Nanobody design against a Hyphomicrobiales phage tail assembly chaperone

The target is the phage tail assembly chaperone protein (E, or 41 or 14) from Hyphomicrobiales.

Target sequence, possibly a single domain: MAAWEDGKFKFHFDYEIEAHGEKVKEFVLREPNGADVISVGNPVQFDPISDPPRVLVDDKRMAAMISRLADVPPSSVAKLKPKDLISLGWHLTPFFMPV

Starting nanobody, numbered sequentially along the chain: EVQLLESGGGLVQPGGSLRLSCAASGFTFDDYVLSWVRQAPGKGPEWVSGIYMKIGLIYYADSVQGRFTISRDNSKNTLYLQMNSLRAEDTAVYYCARYTVVMDGWIFSPGPLESRGQGTLVTVSS

Predicted starting complex, target first:
């Protein structure tokens, strides 16, 4: 279950991932800022050509963004099960959409 | 249980304006794409505008870009379409439509139509 509390996003999973030498069952993500986008690139793109239009997520940029926001190594992000990685990415998309 | 109720249609002269409303109930807005779809007599449905509600992304068909504005009022569970500079070719029944977001890996798109309202007729006549 995932929710924002005190400007942090806690993302739980029911298995262990090693991060910084410790085993964790959650990532705690801060809200992104402009520096994160400058550093990593925008992980969310809009595809206006399809009918209806689609939202595309750059998997490498989103993984790097998660690593940066959660302060965990990229190898830890890579240990997420595919459905959890994609679900976490979807929860972050509102921060990266053009207005 | 899910209801989408369109209103605000009518007869208007070319160049005129109308504001359509869609009162929604029975579901949580954030999980869906809400859109306006229109169907002119003898034609298939045409997607006009929509919002990915969770992320706030808004889209318009090329034919209405710059003339129509979609908006929402989450406190009233209501979707709006402000239609300006109306033309004869805008004549159609306008439907408020609801779609799930389909996730195919890292591609997110509207799924099959889940529900729509009864429609509201917009007639643009000189």
């Amino acid at each position: 279950m995932a929710a924002w509390e005190d400007g942090k996003f806690k993302f739980h999973f029911d298995y262990e991932i090693e991060a910084h030498g410790e085993k964790v069952k959650e990532f705690v993500l801060r809200e992104p800022n402009g520096a994160d986008v400058i550093s990593v690139g925008n992980p969310v793109q809009f595809d206006p050509i399809s009918d209806p239009p689609r939202v595309l997520v750059d998997d490498k940029r989103m993984a790097a963004m998660i690593s940066r926001l959660a302060d965990v190594p990229p190898s830890s992000v890579a240990k997420l099960k595919p459905k959890d990685l994609i679900s976490l990415g979807w929860h972050l998309t509102p921060f990266f959409m053009p207005v | 249980e899910v209801q989408l109720l369109e209103s605000g249609g009518g007869l208007v002269q070319p160049g005129g304006s109308l504001r359509l409303s869609c009162a929604a109930s029975g579901f949580t807005f954030d999980d869906y794409v809400l859109s306006w779809v229109r169907q002119a007599p003898g034609k298939g449905p045409e997607w006009v505008s929509g919002i990915y509600m969770k992320i706030g992304l808004i889209y318009y068909a090329d034919s209405v870009q710059g003339r129509f504005t979609i908006s929402r009022d989450n406190s009233k569970n209501t979707l709006y379409l402000q239609m300006n500079s109306l033309r004869a070719e805008d004549t159609a029944v306008y439907y408020c439509a609801r779609y799930t977001v389909v996730m195919d890996g890292w591609i997110f798109s509207p799924g099959p139509l889940e529900s729509r309202g009864q429609g509201t007729l917009v007639t643009v006549s000189s």

All structures and outcomes here are predicted rather than measured, and real binding may differ.

Round 1 makes the change Trp106Tyr in the binder's CDR3, and predicted recognition of the target is far poorer. Trp106 forms a backbone hydrogen bond with target Val57 and lies against Val57, Asp59, Met62, Leu85, Ile86 and Gly89. The tyrosine variant cannot be placed reliably on the target. One possible reason is that this largely nonpolar pocket accommodates a hydroxyl group badly. The starting design remains the incumbent.

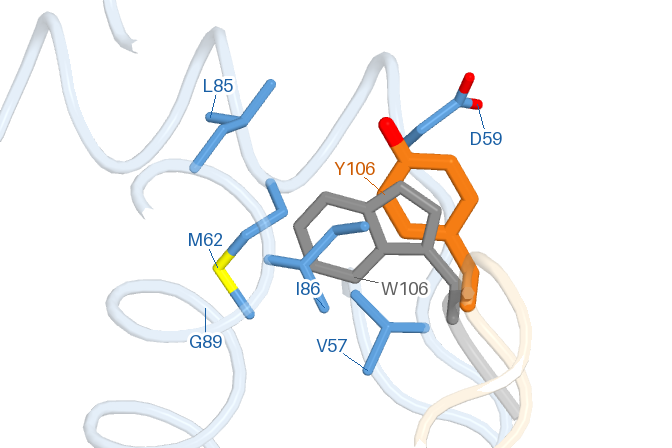
Trp106Tyr, with the old side chain in gray, the new one in orange, and target Val57, Asp59, Met62, Leu85, Ile86 and Gly89 in blue. Only one of the repeated predictions is pictured each time, with dashes for its possible hydrogen bonds; the text goes by what most predictions agree on, which may be fewer bonds.

Round 2 tries Leu57Arg in CDR2, and the expectation is that it leaves binding about unchanged. Arginine keeps the leucine's contacts with target Phe46 and Met97 and adds a hydrogen bond to the backbone of Pro98, while binder Ser109 loses touch with target Arg54. Its long aliphatic stem probably stands in for leucine. The change is not kept.

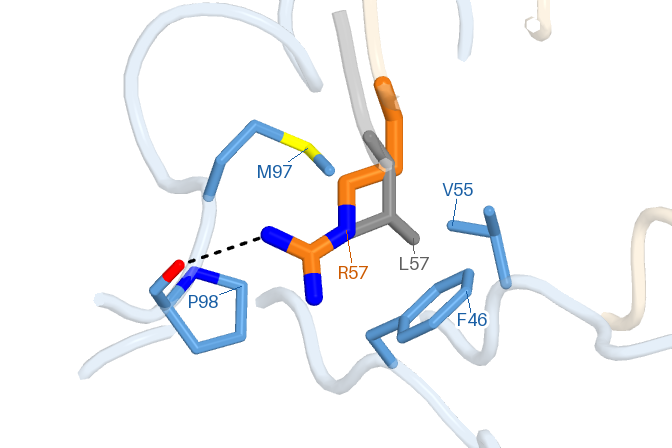
Leu57Arg beside target Phe46, Val55, Met97 and Pro98.

Round 3 combines Met103Tyr, Trp106Phe and Ile107Thr, a variant that should bind much less tightly than the incumbent according to the prediction. These CDR3 changes involve the pocket residue, the methionine resting on target Trp90 and the isoleucine lying on target Arg54 and Leu56. No dependable complex emerges, and this round cannot assign the loss to any one change. All are dropped.

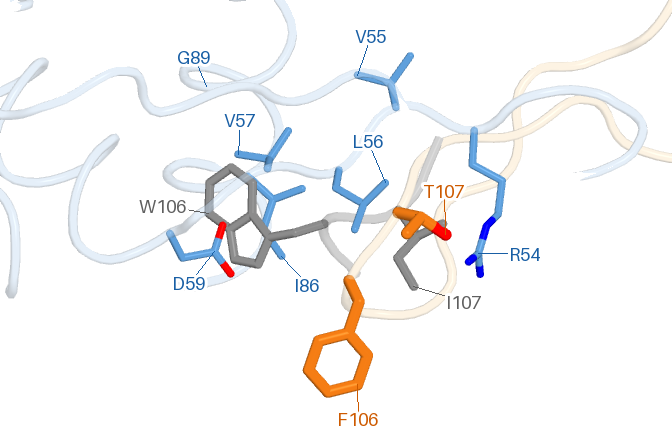
Trp106Phe and Ile107Thr among target Arg54, Leu56, Val57, Asp59 and Ile86.

Round 4 introduces Tyr52Phe, Gly105Asp and Ser109Ala, and modelled recognition is far poorer. In the incumbent, Tyr52 hydrogen-bonds to the backbone of target Pro53 and touches Val55, Gly105 grazes target Ile86, and Ser109 meets target Arg54. The variant's position on the target is uncertain. Removing the tyrosine hydroxyl or putting a charge near a nonpolar surface could each be costly, but the effects are not separated, and the incumbent stays.

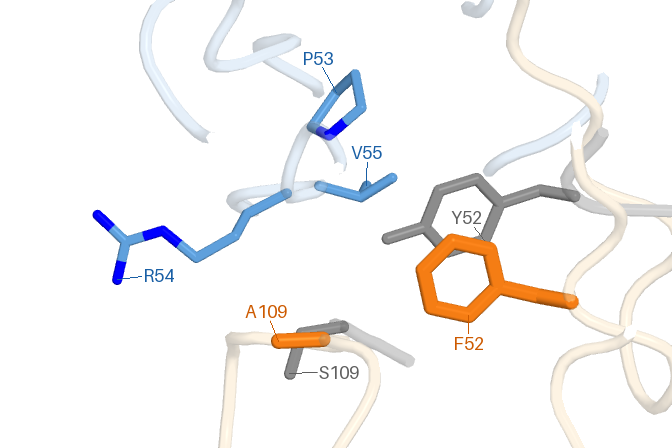
Tyr52Phe and Ser109Ala with target Pro53, Arg54 and Val55.

Round 5 tests Phe108Met in CDR3, and the prediction is that it strengthens binding. Methionine retains the backbone hydrogen bond to target Val55 and the contact with Trp90, but gives up the ring's packing against Val55, Val57 and Ile86. Elsewhere, binder Trp47, Leu57 and Tyr99 gain contact with target Asp51, Val55 and Pro52, respectively, while binder Lys54 and Val101 leave target Trp90 and binder Ile55 leaves target Pro94. A slimmer side chain may let the loops settle more comfortably. This variant becomes the incumbent.

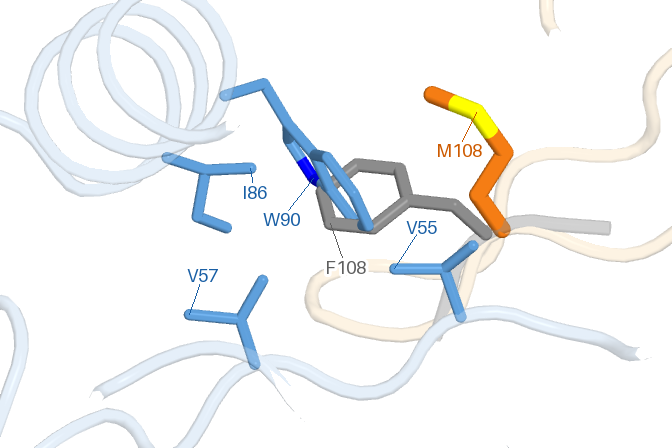
Phe108Met near target Val55, Val57, Ile86 and Trp90.

Round 6 applies Met103Tyr, Ile107Thr and Met108Phe, and the variant is expected to bind far less tightly than the incumbent, which stays. Both methionines previously touch target Trp90, and Ile107 touches target Leu56; afterwards there is no trustworthy arrangement to inspect. Restoring Phe108 alone would just recreate the starting design, which does form a modelled interface. Suspicion therefore falls on Tyr103, Thr107 or both, a pair also present in round 3.

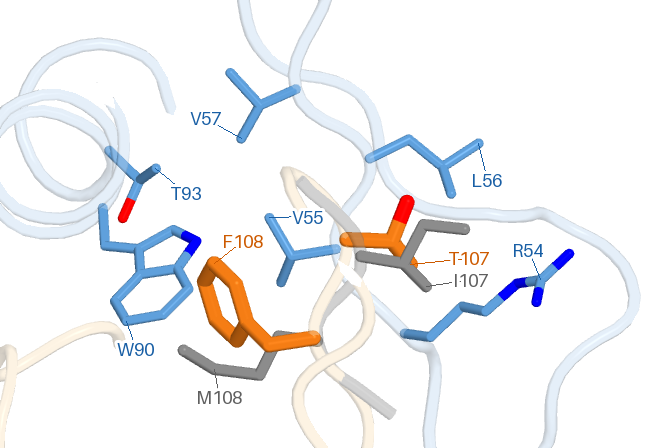
Met108Phe and Ile107Thr alongside target Arg54, Val55, Leu56 and Trp90.

Round 7 makes Met103Val, and predicted recognition is intact. Methionine rests on target Trp90, whereas the shorter valine hardly reaches it. That contact therefore seems to contribute little. With nothing gained, the incumbent keeps Met103.

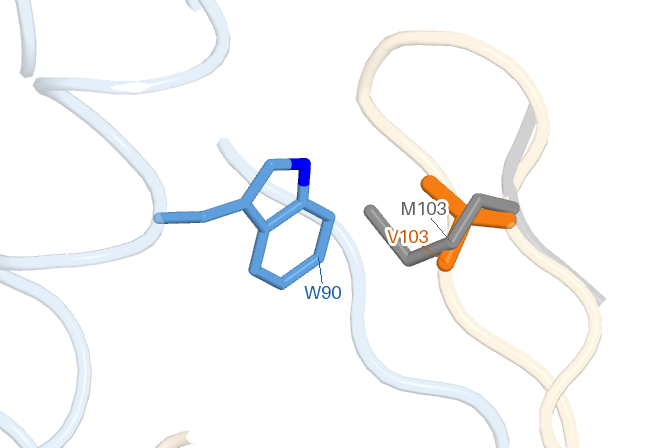
Met103Val next to target Trp90.

Round 8 tries Trp106Val, which is expected to weaken binding greatly. Tryptophan spans the pocket from target Val57 to the helix carrying Leu85, Ile86 and Gly89, and with valine the binder finds no well-defined seat. A small branched side chain presumably leaves too much space unfilled, so nonpolar character alone seems insufficient. Trp106 stays.

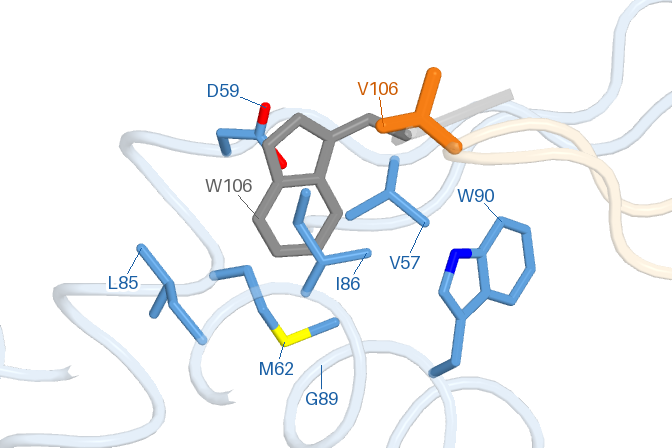
Trp106Val amid target Val57, Met62, Leu85, Ile86 and Trp90.

Round 9 brings together Met53Gly, Ile107Val and Met108Leu, and by prediction this variant should bind more tightly than the incumbent. Position 53 in CDR2 has no consistent contact before or after. Val107 touches target Arg54 as well as Leu56, and Leu108 adds packing against target Val55 while keeping the backbone bond and the Trp90 contact. Binder Leu57, Ser109 and Pro110 also reach target Pro94, Arg54 and Pro53, respectively, although binder Tyr59 leaves target Pro52. Compact aliphatic residues may fit this target strand better, but no change can be credited alone. All three are carried forward.

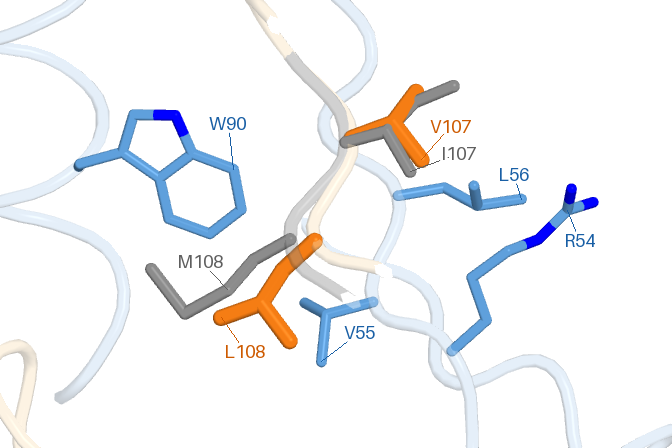
Ile107Val and Met108Leu with target Arg54, Val55, Leu56 and Trp90.

Round 10 combines Ile58Leu, Tyr99Arg and Val107Met, and computed recognition is much poorer. Binder position 58 exchanges its contact with target Met97 for a glancing one with target Val99. Binder Arg99 only brushes target Pro52, where the tyrosine sits snugly, while Met107 still meets target Arg54 and Leu56. Binder Val33, Tyr52 and Leu57 also lose contacts, though Tyr59 regains target Pro52. Aromatic rings pair well with proline, so losing Tyr99 is a plausible but unisolated cause. The set is discarded.

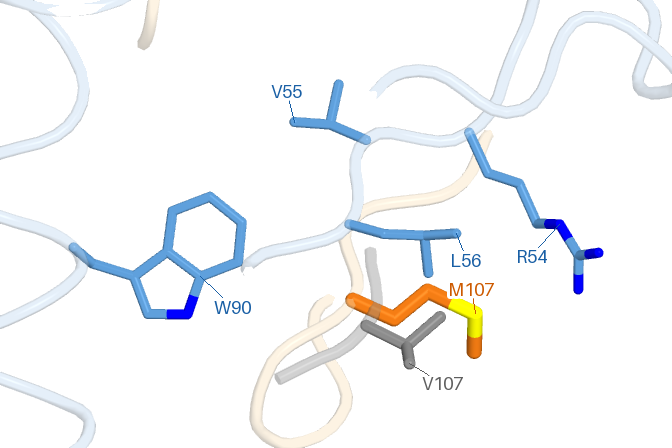
Val107Met near target Arg54, Val55, Leu56 and Trp90.

Round 11 tests Tyr59Met in CDR2, and the prediction is that binding stays about the same. Methionine still covers target Phe46 and Pro53 and touches Met97 in place of Pro98, while binder Val33, Trp47 and Tyr52 shed some contact. Nonpolar bulk appears to serve here even without a ring. The incumbent retains Tyr59.

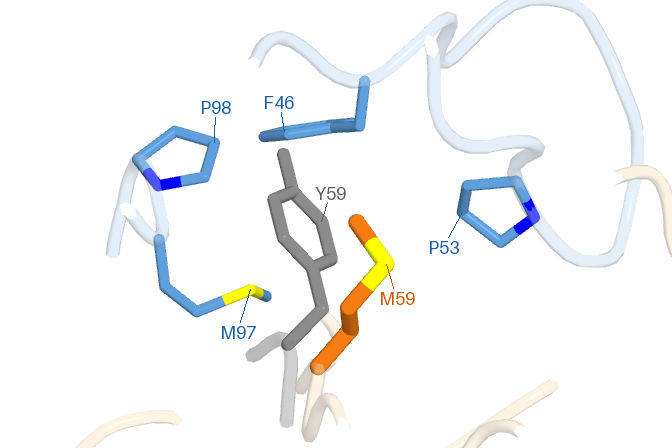
Tyr59Met beside target Phe46, Pro53, Met97 and Pro98.

Round 12 makes Trp106Phe alone, and the variant is expected to bind about as well as the incumbent. Phenylalanine preserves the backbone bond to target Val57 and most of the pocket contacts, losing Met62 and gaining Trp90. This supports the idea that tyrosine's problem in round 1 is its hydroxyl, although the surrounding design now differs. Trp106 is retained.

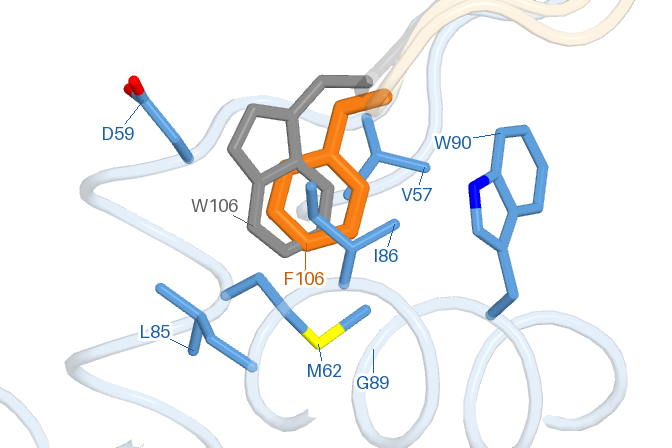
Trp106Phe among target Val57, Asp59, Met62, Leu85, Ile86 and Trp90.

Round 13 introduces Leu108Glu, and modelled recognition is far poorer. Leucine lies against target Val55 and Trp90, but the glutamate variant yields no reliable complex. Burying a carboxylate between those nonpolar side chains would probably strip away its water without supplying a countercharge. The change is rejected.

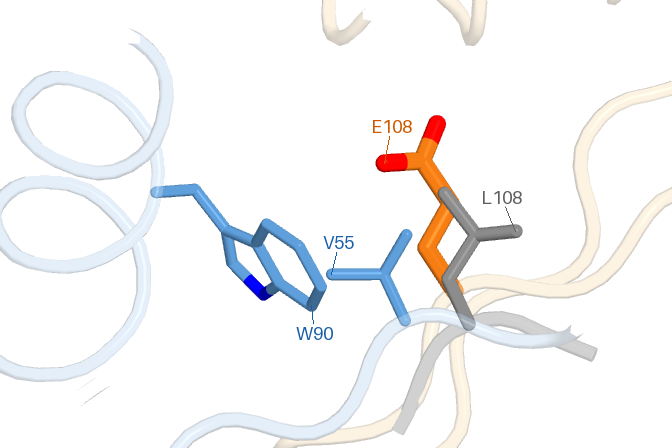
Leu108Glu with target Val55 and Trp90.

Round 14 tries Trp106Lys, and the expectation is that it weakens binding severely. The tryptophan's fit against target Val57, Met62, Leu85 and Ile86 gives way to an uncertain placement of the binder. Lysine lacks a broad flat face, and nearby target Asp59 apparently cannot compensate for a charge in this pocket. The incumbent stands.

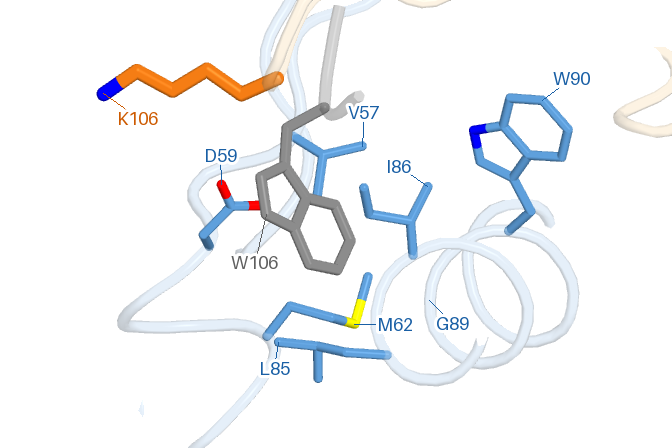
Trp106Lys amid target Val57, Asp59, Met62, Leu85 and Ile86.

Round 15 tests Leu108Trp, a variant predicted to bind much less tightly than the incumbent. Tryptophan keeps the backbone bond to target Val55 and the contact with Trp90, losing only the packing against Val55. That small difference does not explain so large a drop, though the bulky ring may strain the fit. Leu108 stays.

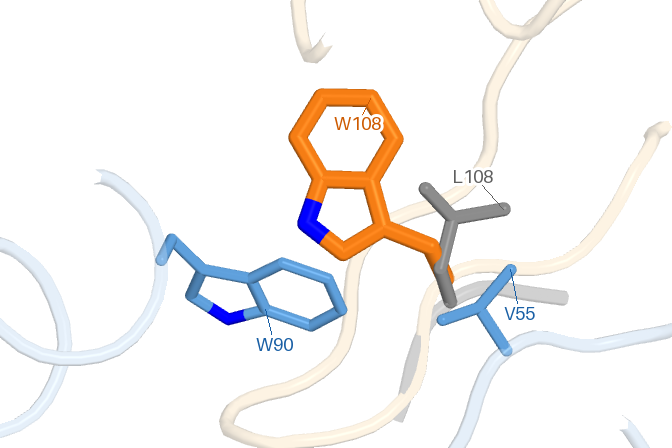
Leu108Trp beside target Val55 and Trp90.

Round 16 makes Leu57Phe, and predicted recognition of the target is better. Both side chains touch target Val55 and Thr93, but phenylalanine reaches Val44 and Pro98 instead of Pro94 and Met97. Binder Ile55 picks up target Pro94, while binder Val33 and Trp47 let go of target Pro52 and Asp51, respectively. The ring may fill this broad, mostly nonpolar patch better than leucine or arginine does. The variant becomes the incumbent.

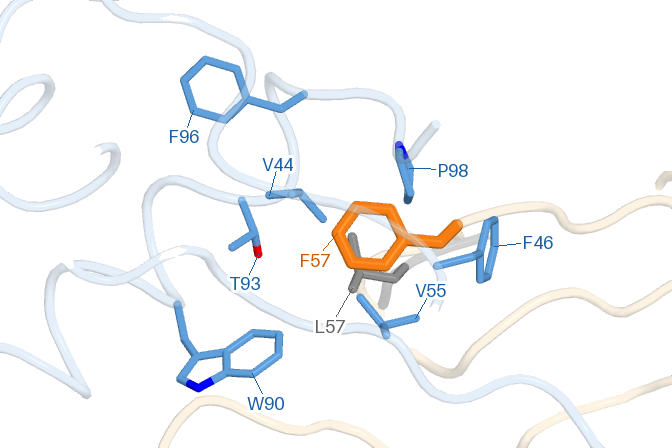
Leu57Phe among target Val44, Phe46, Val55, Thr93, Phe96 and Pro98.

Round 17 tries Leu108Arg, which is expected to weaken binding greatly. In the incumbent, Leu108 bonds through its backbone to target Val55 and leans on Trp90; with arginine, no convincing complex forms in the prediction. Taken with the glutamate result, this suggests that the site tolerates neither charge. The change is dropped.

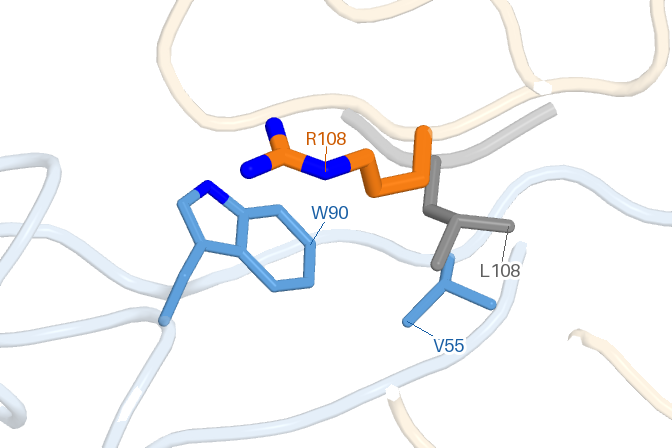
Leu108Arg near target Val55 and Trp90.

The best design overall is the round 16 variant, which differs from the start by Met53Gly, Leu57Phe, Ile107Val and Phe108Leu. It is predicted to bind far better than the starting nanobody, and its interface is modelled with confidence.

Final sequence: EVQLLESGGGLVQPGGSLRLSCAASGFTFDDYVLSWVRQAPGKGPEWVSGIYGKIGFIYYADSVQGRFTISRDNSKNTLYLQMNSLRAEDTAVYYCARYTVVMDGWVLSPGPLESRGQGTLVTVSS

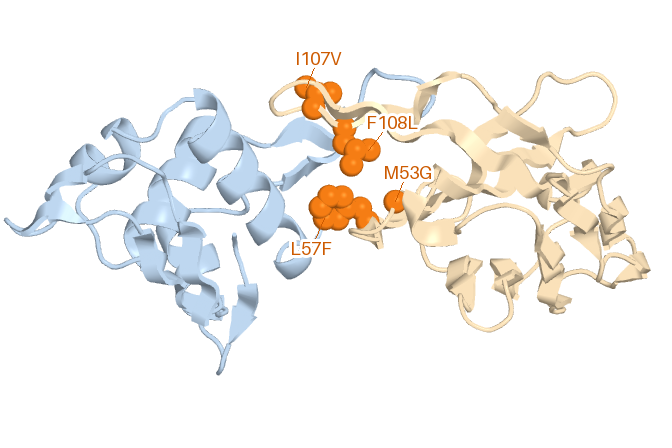
The whole final complex, with the target in pale blue, the binder in pale orange and the side chains that differ from the start as orange spheres.

The predictions favor a binder whose CDR3 runs along the target strand from Val55 to Val57, held by backbone hydrogen bonds from binder positions 106 and 108. Position 106 calls for a large hydrophobic ring, tryptophan or phenylalanine, in the pocket by target Leu85 and Ile86. Position 108 does best with a medium nonpolar side chain, leucine or methionine, against target Trp90. Between them, valine or isoleucine at 107 covers target Leu56.

In CDR2, the predictions prefer phenylalanine at 57 and accept tyrosine or methionine at 59. Binder Trp47, Tyr52 and Pro110 cover the target's Pro52 and Pro53 loop, though none is tested alone, and binder position 103 takes methionine or valine. The changes to avoid are tyrosine, valine or lysine at 106, and a charge or tryptophan at 108. The combinations containing Met103Tyr with Ile107Thr, Tyr52Phe or Tyr99Arg are also disfavored, with the individual causes unresolved.